# Tuning a nanobody against a DsrE family protein

The starting design is a nanobody (VHH) of 113 residues, modelled against a helical surface and an adjoining loop of its target, a DsrE family protein from Candidatus Nanohaloarchaea. Every structure and binding outcome described here is computed rather than measured.

Target sequence: MSNIIFYFRQVIYPMKTVFHLSTDSSDKVSEMLGNIKNLWDDDGVDMESTAAVLNADAVKIAEKESEASEFLEPMIEAGLDLKICSNSLSGIEADRDEMIEGIEVVSSGVGELNRLQEDGYNYIRI

Starting binder sequence: QVQLVESGGGLVQPGRSLRLSCAASGYNFDGDVTAWYRQAPGKQRELVASIFGGYITDYADSVKGRFTISRDNGKNTVYLQMNSLKPEDTAVYYCNVPSKGYWGQGTQVTVSS

Predicted structure:
């Protein structure tokens, strides 16, 4: 009975997840990236889409010169939808061509978080 | 002035453990990769382990599963936990911040029966 009940409870739901980061602290950045990898490695999860929205100081980690960028780029290639807040990008006075490839600039980070949650994304604040 | 100071080395028997510490003064580890290197007599210095933040780590194949790099932000210190030590681990161990070129003076680890 227990194994049969457990087997039926292993219903694979296609999941959409958005991670939100507002700081460029390497502890928080590494925590976010580690959690994304753990989520992708979780056999009990069918991940349809994984996004990360960066606002405030966190947008700095997407700069080509950031040490964090070398960890972000492989994740983008593996399917992470990395989104950065246009207002925050303007606030650090960085041009888009100073950012790594494959990112999406969105009009506002919190607006994008709201749109994603309306589209069924589960929200995880780091 | 930036200083990296390693400690925790010593003479131990094979199979024992040591914990190395790298404490920084005049510098905060946050934002950079920190690494442990080692150099045995007559050999080139080799990467042992590296860490970015508290969670992204990498290891030389020869130490995987035995050594663990970690970081304590509150103490501005990076650690290397060395378990199941072998004579081949005998070396001077150095703390390093590759992007800045900072090196400590090293701490001797000797694994000998």
């Amino acid at each position: 009975m227990s194994n049969i009940i457990f087997y039926f409870r292993q219903v694979i739901y296609p999941m959409k997840t958005v991670f939100h980061l507002s700081t460029d602290s390497s502890d928080k950045v590494s925590e976010m990236l580690g959690n994304i990898k753990n989520l992708w490695d979780d056999d009990g999860v069918d991940m349809e889409s994984t996004a990360a929205v960066l606002n405030a100081d966190a947008v700095k980690i997407a700069e080509k010169e950031s040490e964090a960028s070398e960890f972000l780029e492989p994740m983008i290639e593996a399917g992470l939808d990395l989104k950065i807040c246009s207002n925050s990008l303007s606030g650090i006075e960085a041009d888009r061509d100073e950012m790594i490839e494959g990112i999406e600039v969105v009009s506002s980070g919190v607006g994008e978080l709201n749109r994603l949650q309306e589209d069924g994304y589960n929200y995880i604040r780091i | 002035q930036v200083q990296l100071v390693e400690s925790g080395g010593g003479l131990v028997q094979p199979g024992r453990s040591l914990r190395l510490s790298c404490a920084a003064s005049g510098y905060n580890f946050d934002g950079d990769v920190t690494a442990w290197y080692r150099q045995a007599p007559g050999k080139q210095r080799e990467l042992v382990a590296s860490i970015f933040g508290g969670y992204i780590t990498d290891y030389a194949d020869s130490v995987k599963g035995r050594f663990t790099i970690s970081r304590d932000n509150g103490k501005n210190t990076v650690y290397l936990q060395m378990n199941s030590l072998k004579p081949e681990d005998t070396a001077v161990y150095y703390c390093n911040v590759p992007s800045k070129g900072y090196w400590g003076q090293g701490t001797q680890v000797t694994v000998s029966s």

Residues are numbered sequentially along each chain, not by an antibody scheme.

In the binder's CDR2, Phe52 lies against target Ser26, Val29, Ala68 and Phe71, and Ile56 against target Ser30, Leu33 and Phe71. The backbones of binder Gly54 and Tyr55 hydrogen bond to target Ser30. Target Glu67 forms hydrogen bonds with the binder's Val33 backbone (CDR1) and Ser99 (CDR3), with binder Asp32 close by. Binder Asp30, Gly31, Arg71 and Asn73 add hydrogen bonds to target Ser26 or Asp27.

Each step makes substitutions in the best design so far, called the reference, and is compared with it.

## Step 1: T57S

Which direction does the affinity for the target move with T57S?

Prediction: Upward. Binder Thr57 has no stable contact with the target, whereas Ser57 makes a backbone hydrogen bond to target Lys37. Binder Ser50 gains a hydrogen bond to target Glu70 and Phe52 reaches target Ser30, while binder Asp30 and Gly31 lose their bonds to target Ser26. Removing threonine's methyl group may let CDR2 settle differently. T57S is carried forward.

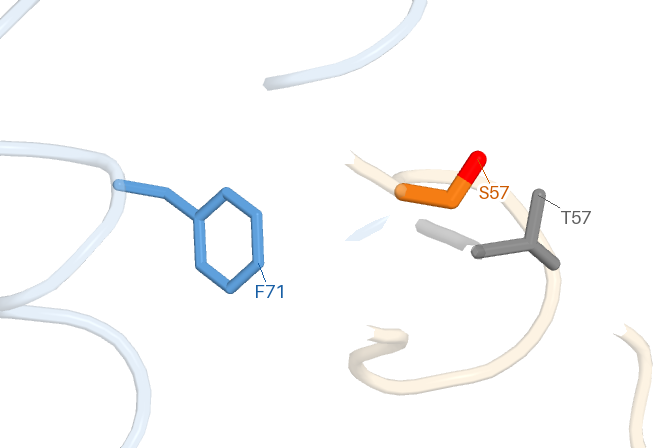
T57S near target Phe71, with the old side chain in gray, the new one in orange and the target in blue. Here and below, any dashes link polar atoms that lie close in one sampled model; the discussion ignores those that don't recur across predictions.

## Step 2: F52S

What does F52S do to the interaction with the target?

Prediction: It loosens the interaction greatly. In the reference, binder Phe52 touches target Ser26, Val29, Ser30, Glu67, Ala68 and Phe71. With serine, the binder cannot be placed reliably. A small polar side chain probably leaves the ring's space unfilled. The reference stays.

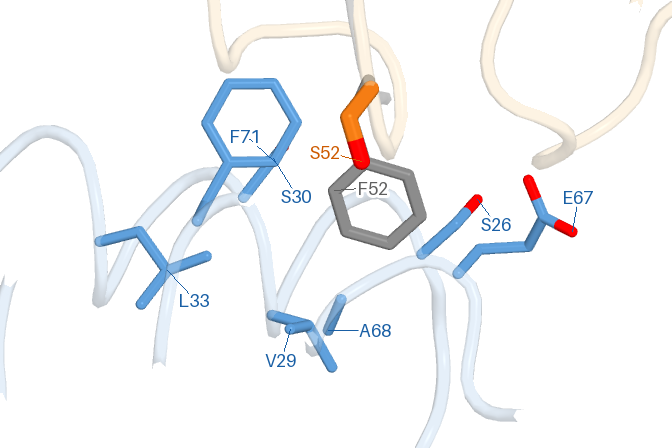
F52S laid onto the reference pose, among target Ser26, Val29, Ser30, Ala68 and Phe71.

## Step 3: F52L

Does F52L make this nanobody a weaker binder?

Prediction: Yes, weaker. The variant's pose is uncertain, so its contacts cannot be read. Leucine keeps binder position 52 hydrophobic, but it is smaller than phenylalanine and may not span the space from target Val29 to Phe71. Phe52 is retained.

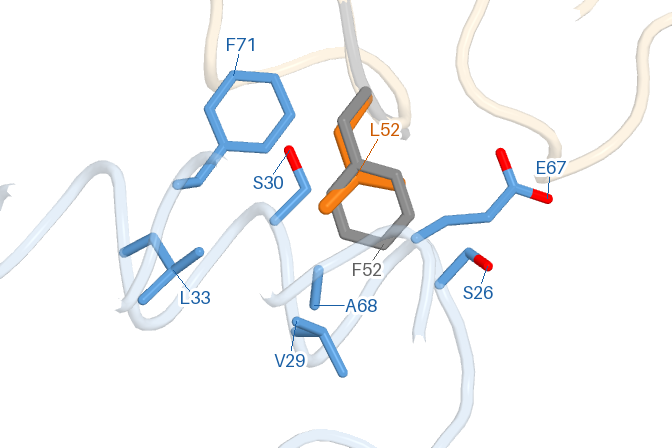
F52L among target Ser26, Val29, Ser30, Ala68 and Phe71.

## Step 4: Y55W + I56T

Is Y55W + I56T an upgrade?

Prediction: No, a large downgrade. In the reference, binder Tyr55 rests on target Ser30 and Glu31, and Ile56 on target Ser30, Leu33 and Phe71. No dependable pose emerges for the variant. Threonine may cover the hydrophobic patch poorly, or tryptophan may be too bulky, but the effects cannot be separated. Neither is kept.

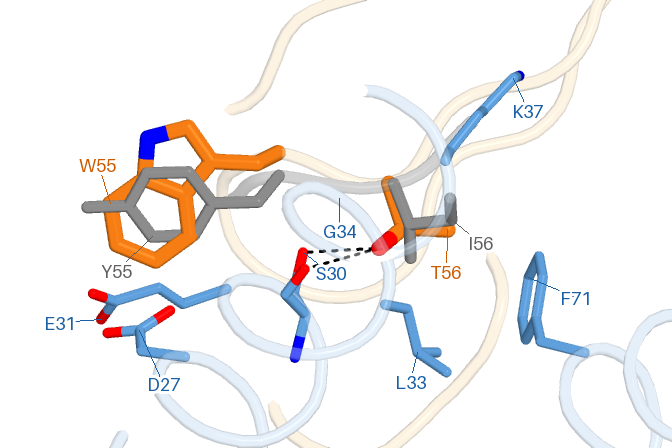
Y55W + I56T beside target Ser30, Glu31, Leu33 and Phe71.

## Step 5: G54T + I56K

Is the G54T + I56K variant worth synthesizing if the goal is tighter binding?

Prediction: No, it probably binds far worse. Binder Gly54 approaches closely enough for a backbone hydrogen bond to target Ser30, so threonine could crowd the turn. Lysine brings a charge to where Ile56 meets target Leu33 and Phe71. Either could explain why the variant has no clear placement. The reference stands.

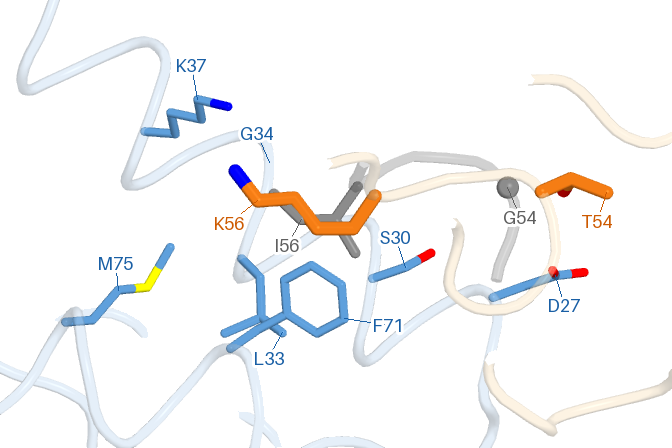
G54T + I56K laid onto the reference pose, with target Asp27, Ser30, Leu33 and Phe71.

## Step 6: F52W

Is binding lost with F52W?

Prediction: Yes, binding declines. Tryptophan keeps binder position 52 aromatic, yet the complex is no longer modelled with confidence. Taken with serine and leucine, this suggests that the space between target Val29, Ala68 and Phe71 selects for size and shape as well as hydrophobicity. Phe52 remains.

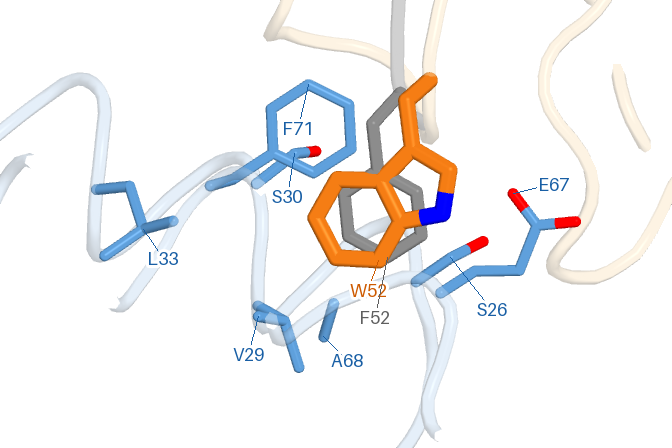
F52W among target Ser26, Val29, Ser30, Ala68 and Phe71.

## Step 7: F52L + S99T

Which way does the affinity move with F52L + S99T?

Prediction: Sharply downward. The pair alters both the Phe52 ring and binder Ser99, which hydrogen bonds to target Glu67, and the resulting pose is unreliable. F52L alone costs less against this same reference, so S99T appears to add a penalty, perhaps because its methyl group hinders that bond. Both are dropped.

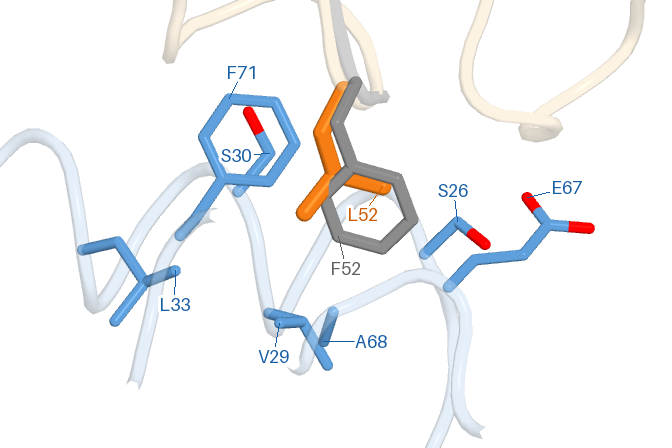
The F52L substitution of this pair, with target Val29, Glu67, Ala68 and Phe71.

## Step 8: D32K + I56F

What does D32K + I56F do to the interaction?

Prediction: It tightens the interaction. Binder Asp32 holds a negative charge close to target Glu67, while Lys32 keeps the contact without the repulsion. Phe56 retains isoleucine's contacts with target Ser30, Leu33 and Phe71 and extends to target Lys37.

Elsewhere, binder Val33 picks up target Phe71 and the Gly54 backbone bonds to target Asp27, while Ser50 loses its bond to target Glu70. Charge relief and fuller packing are both plausible causes, and neither is tested alone. Both substitutions join the reference.

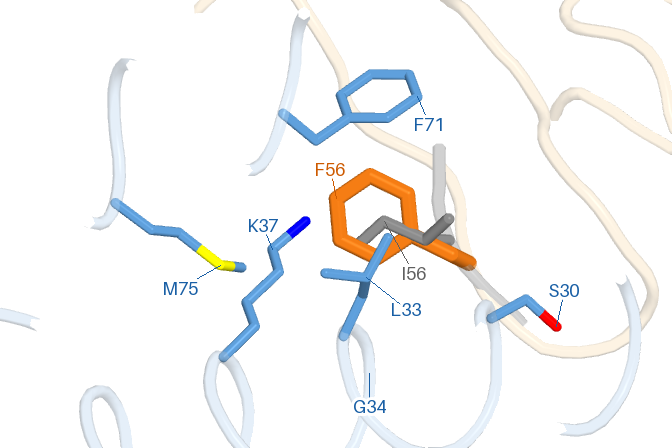
The I56F substitution of this pair, with target Ser30, Leu33, Lys37, Phe71 and Met75.

## Step 9: G31N + F52Q

Does G31N + F52Q make this a weaker binder?

Prediction: Yes, much weaker. Binder Gly31 only grazes target Ser26 and Glu67, whereas Phe52 now touches target Leu33 as well as its earlier partners. The variant yields no trustworthy pose. A polar glutamine in the ring's place is the likelier cause, given step 2, though Asn31 may contribute. The reference is unchanged.

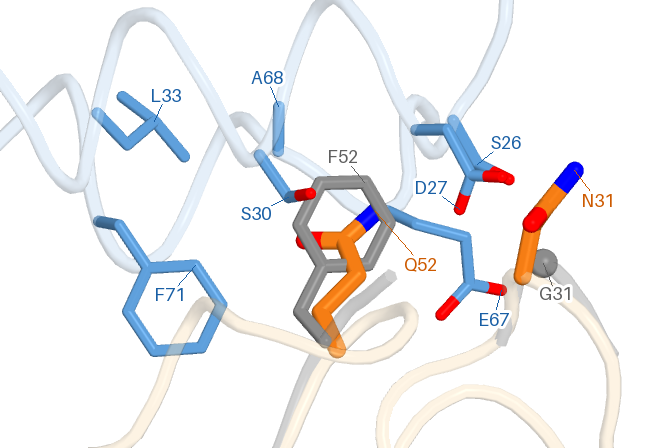
G31N + F52Q laid onto the reference pose, with target Ser26, Leu33, Glu67 and Phe71.

## Step 10: Y55K + S57Y

Is Y55K + S57Y an upgrade?

Prediction: No, a major downgrade. Binder Lys55 keeps the backbone bond to target Ser30 and still touches target Ser30 and Glu31, but lacks tyrosine's contact with target Asp27. Binder Gly54 also loses its bond to that aspartate. Tyr57 preserves the backbone bond to target Lys37. Losing hold of Asp27 may matter, but these modest changes do not fully explain so large a drop. Neither substitution is kept.

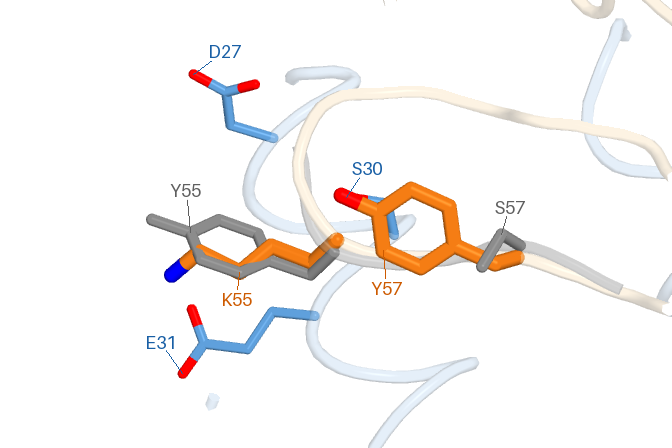
Y55K + S57Y with target Asp27, Ser30 and Glu31.

## Step 11: G31Y + S99P

Is G31Y + S99P worth making for tighter binding?

Prediction: No, it probably binds much worse. Proline at binder position 99 has neither a hydroxyl nor a backbone NH with which to replace serine's bond to target Glu67. Tyrosine adds bulk where Gly31 just brushes target Ser26 and Glu67. With the variant's placement unresolved, either could be responsible. The reference holds.

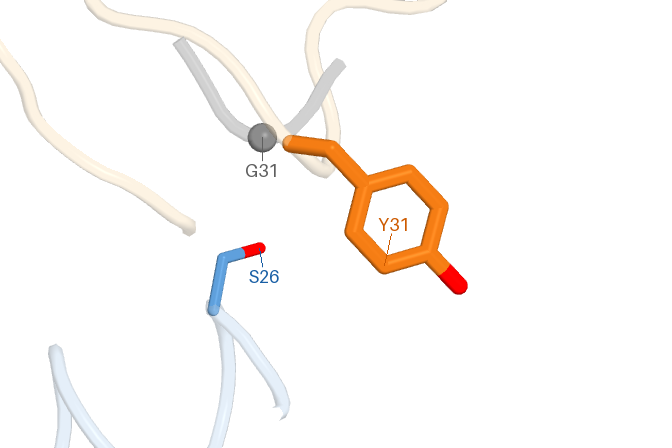
The G31Y substitution of this pair, beside target Ser26.

## Step 12: V33T

Is binding lost with V33T?

Prediction: Yes, binding declines steeply. Binder Val33 makes a backbone hydrogen bond to target Glu67 and nestles against target Glu67, Glu70 and Phe71. Thr33 keeps only the Phe71 contact. The two side chains have nearly the same shape, so the likely problem is polarity: a hydroxyl is costly to bury without a partner. Val33 stays.

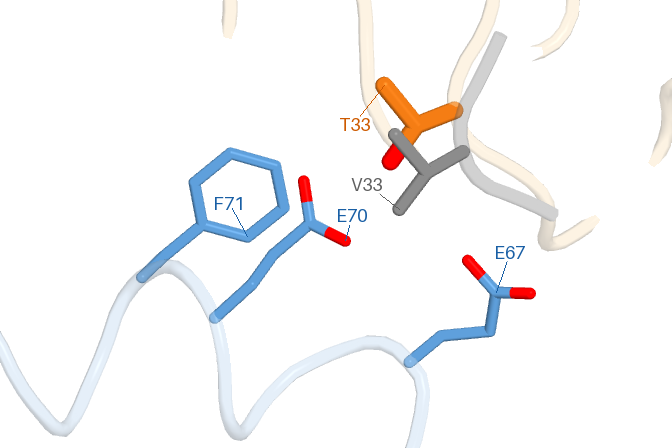
V33T with target Glu67, Glu70 and Phe71.

## Step 13: V33I + F52N

Where does the affinity go with V33I + F52N?

Prediction: Far downward. Binder Val33 and Phe52 both lean on target Glu67 and Phe71, and changing them together leaves no credible pose. The small, polar Asn52 could be enough to account for this, so whether isoleucine is tolerated at position 33 remains open. Both are set aside.

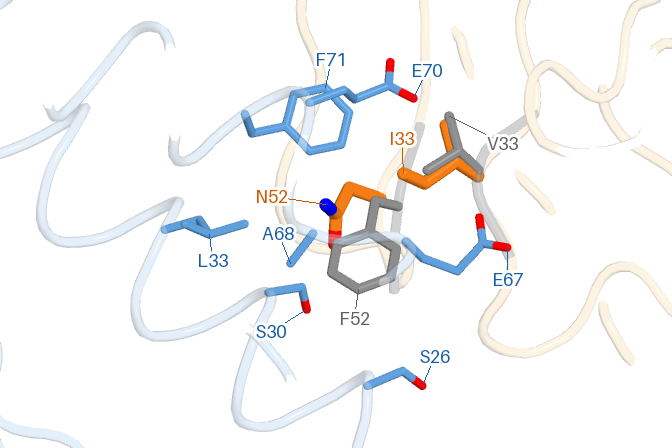
V33I + F52N laid onto the reference pose, with target Ser30, Glu67, Glu70 and Phe71.

## Step 14: F52L

What does F52L do to the interaction now that the reference carries Lys32 and Phe56?

Prediction: It loosens the interaction again. This time the contacts can be read. Of phenylalanine's broad packing, Leu52 retains only target Phe71. New backbone bonds from binder Leu52 and Phe56 to target Ser30 appear, but binder Gly54 and Tyr55 let go of target Asp27. The loop seems to shift around the smaller side chain without making up for the ring. Phe52 is retained.

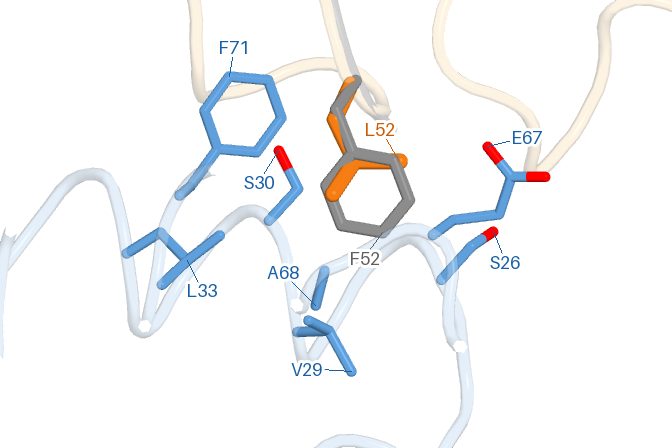
F52L among target Ser26, Val29, Ser30, Leu33 and Phe71.

## Step 15: D58L

Does D58L make this a weaker binder?

Prediction: No, a stronger one. Binder Asp58 forms a salt bridge with target Lys37, whereas Leu58 lies against both that lysine and target Phe71. Binder Phe56 gains contact with target Gly34, and Ser57 loses its backbone bond to target Lys37. An exposed salt bridge often contributes little because water competes for both charges, so extending the hydrophobic cluster is plausibly the better trade. D58L is carried forward.

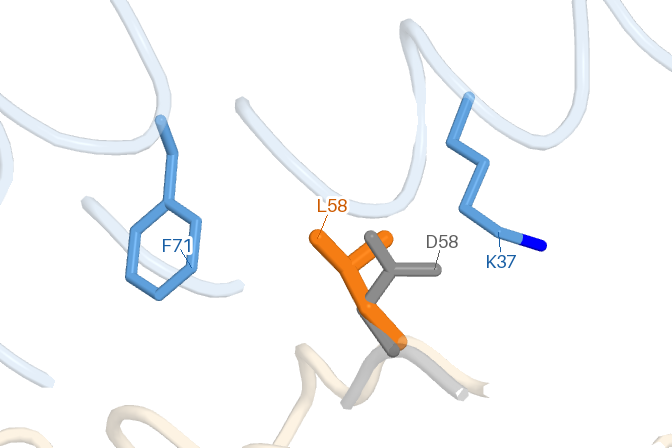
D58L with target Lys37 and Phe71.

## Step 16: F56Y

Is F56Y an upgrade?

Prediction: No, a severe downgrade. Like Phe56, binder Tyr56 touches target Ser30, Leu33, Gly34, Lys37, Phe71 and Met75. However, binder Val33 loses target Glu70, and Leu58 loses target Lys37. The contacts alone hardly explain the size of the drop, though the added hydroxyl may sit badly in largely nonpolar surroundings. Phe56 stays.

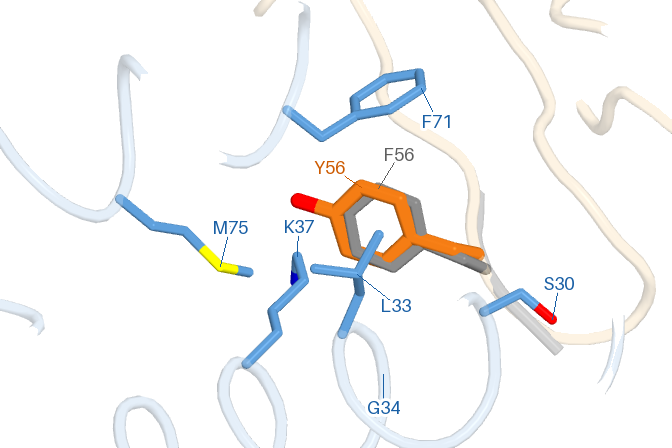
F56Y among target Ser30, Leu33, Gly34, Lys37, Phe71 and Met75.

## Step 17: G31S + F56G

Is G31S + F56G worth synthesizing for tighter binding?

Prediction: No, it probably binds far worse. Glycine removes the binder ring that covers target Leu33, Gly34, Phe71 and Met75, and no well-defined complex results. That loss probably outweighs the change at binder Gly31, which only skims the target, although neither is isolated here. The reference is kept.

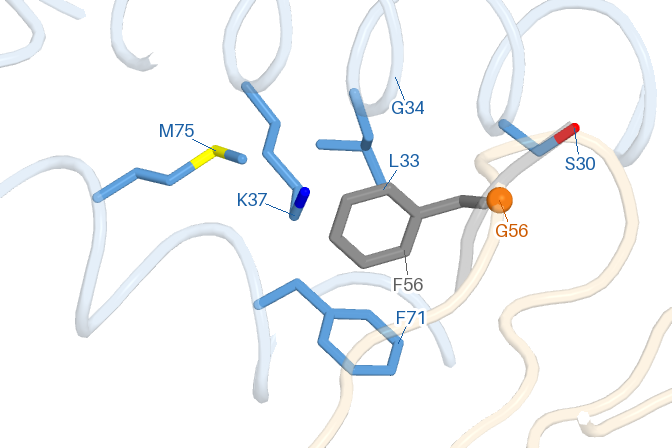
The F56G substitution of this pair laid onto the reference pose, with target Leu33, Gly34, Phe71 and Met75.

## The final design and what the target wants

The best design is the one from step 15, carrying D32K + I56F + T57S + D58L. It is predicted to bind far better than the start, with moderate confidence in the modelled interface.

Final binder sequence: QVQLVESGGGLVQPGRSLRLSCAASGYNFDGKVTAWYRQAPGKQRELVASIFGGYFSLYADSVKGRFTISRDNGKNTVYLQMNSLKPEDTAVYYCNVPSKGYWGQGTQVTVSS

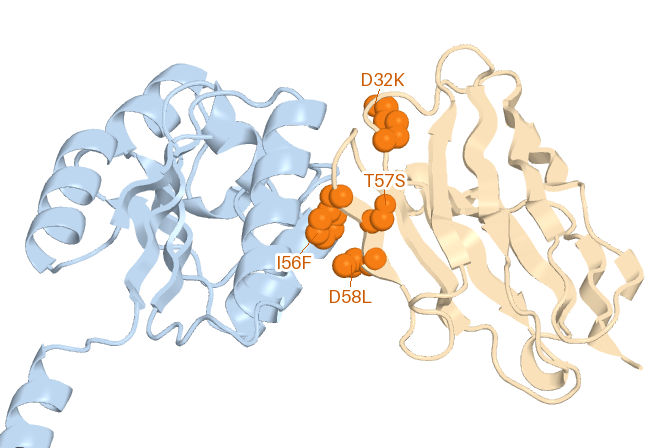
The final complex, with the target in pale blue, the binder in pale orange and the side chains that differ from the start as orange spheres.

The predictions favor a hydrophobic cluster around target Phe71, built from binder Val33, Phe52, Phe56 and Leu58. Phenylalanine outperforms every replacement tried at position 52, whether smaller, larger or more polar. Position 56 does best with a ring that has no hydroxyl, position 33 with valine over threonine, and position 58 with leucine over a salt-bridging aspartate.

Around that core, the favored design keeps binder Gly54 and Tyr55 against target Asp27 and Ser30, with a small serine at position 57. It faces target Glu67 with the Val33 backbone, Ser99 and a lysine in place of the acid at position 32. The evidence for positions 32, 54, 55 and 99 is less direct, since it comes only from paired substitutions.

The predictions argue against resizing the ring at binder position 52, removing the one at 56, or putting polar groups at 33, 52 or 56, where even one hydroxyl can carry a large predicted cost.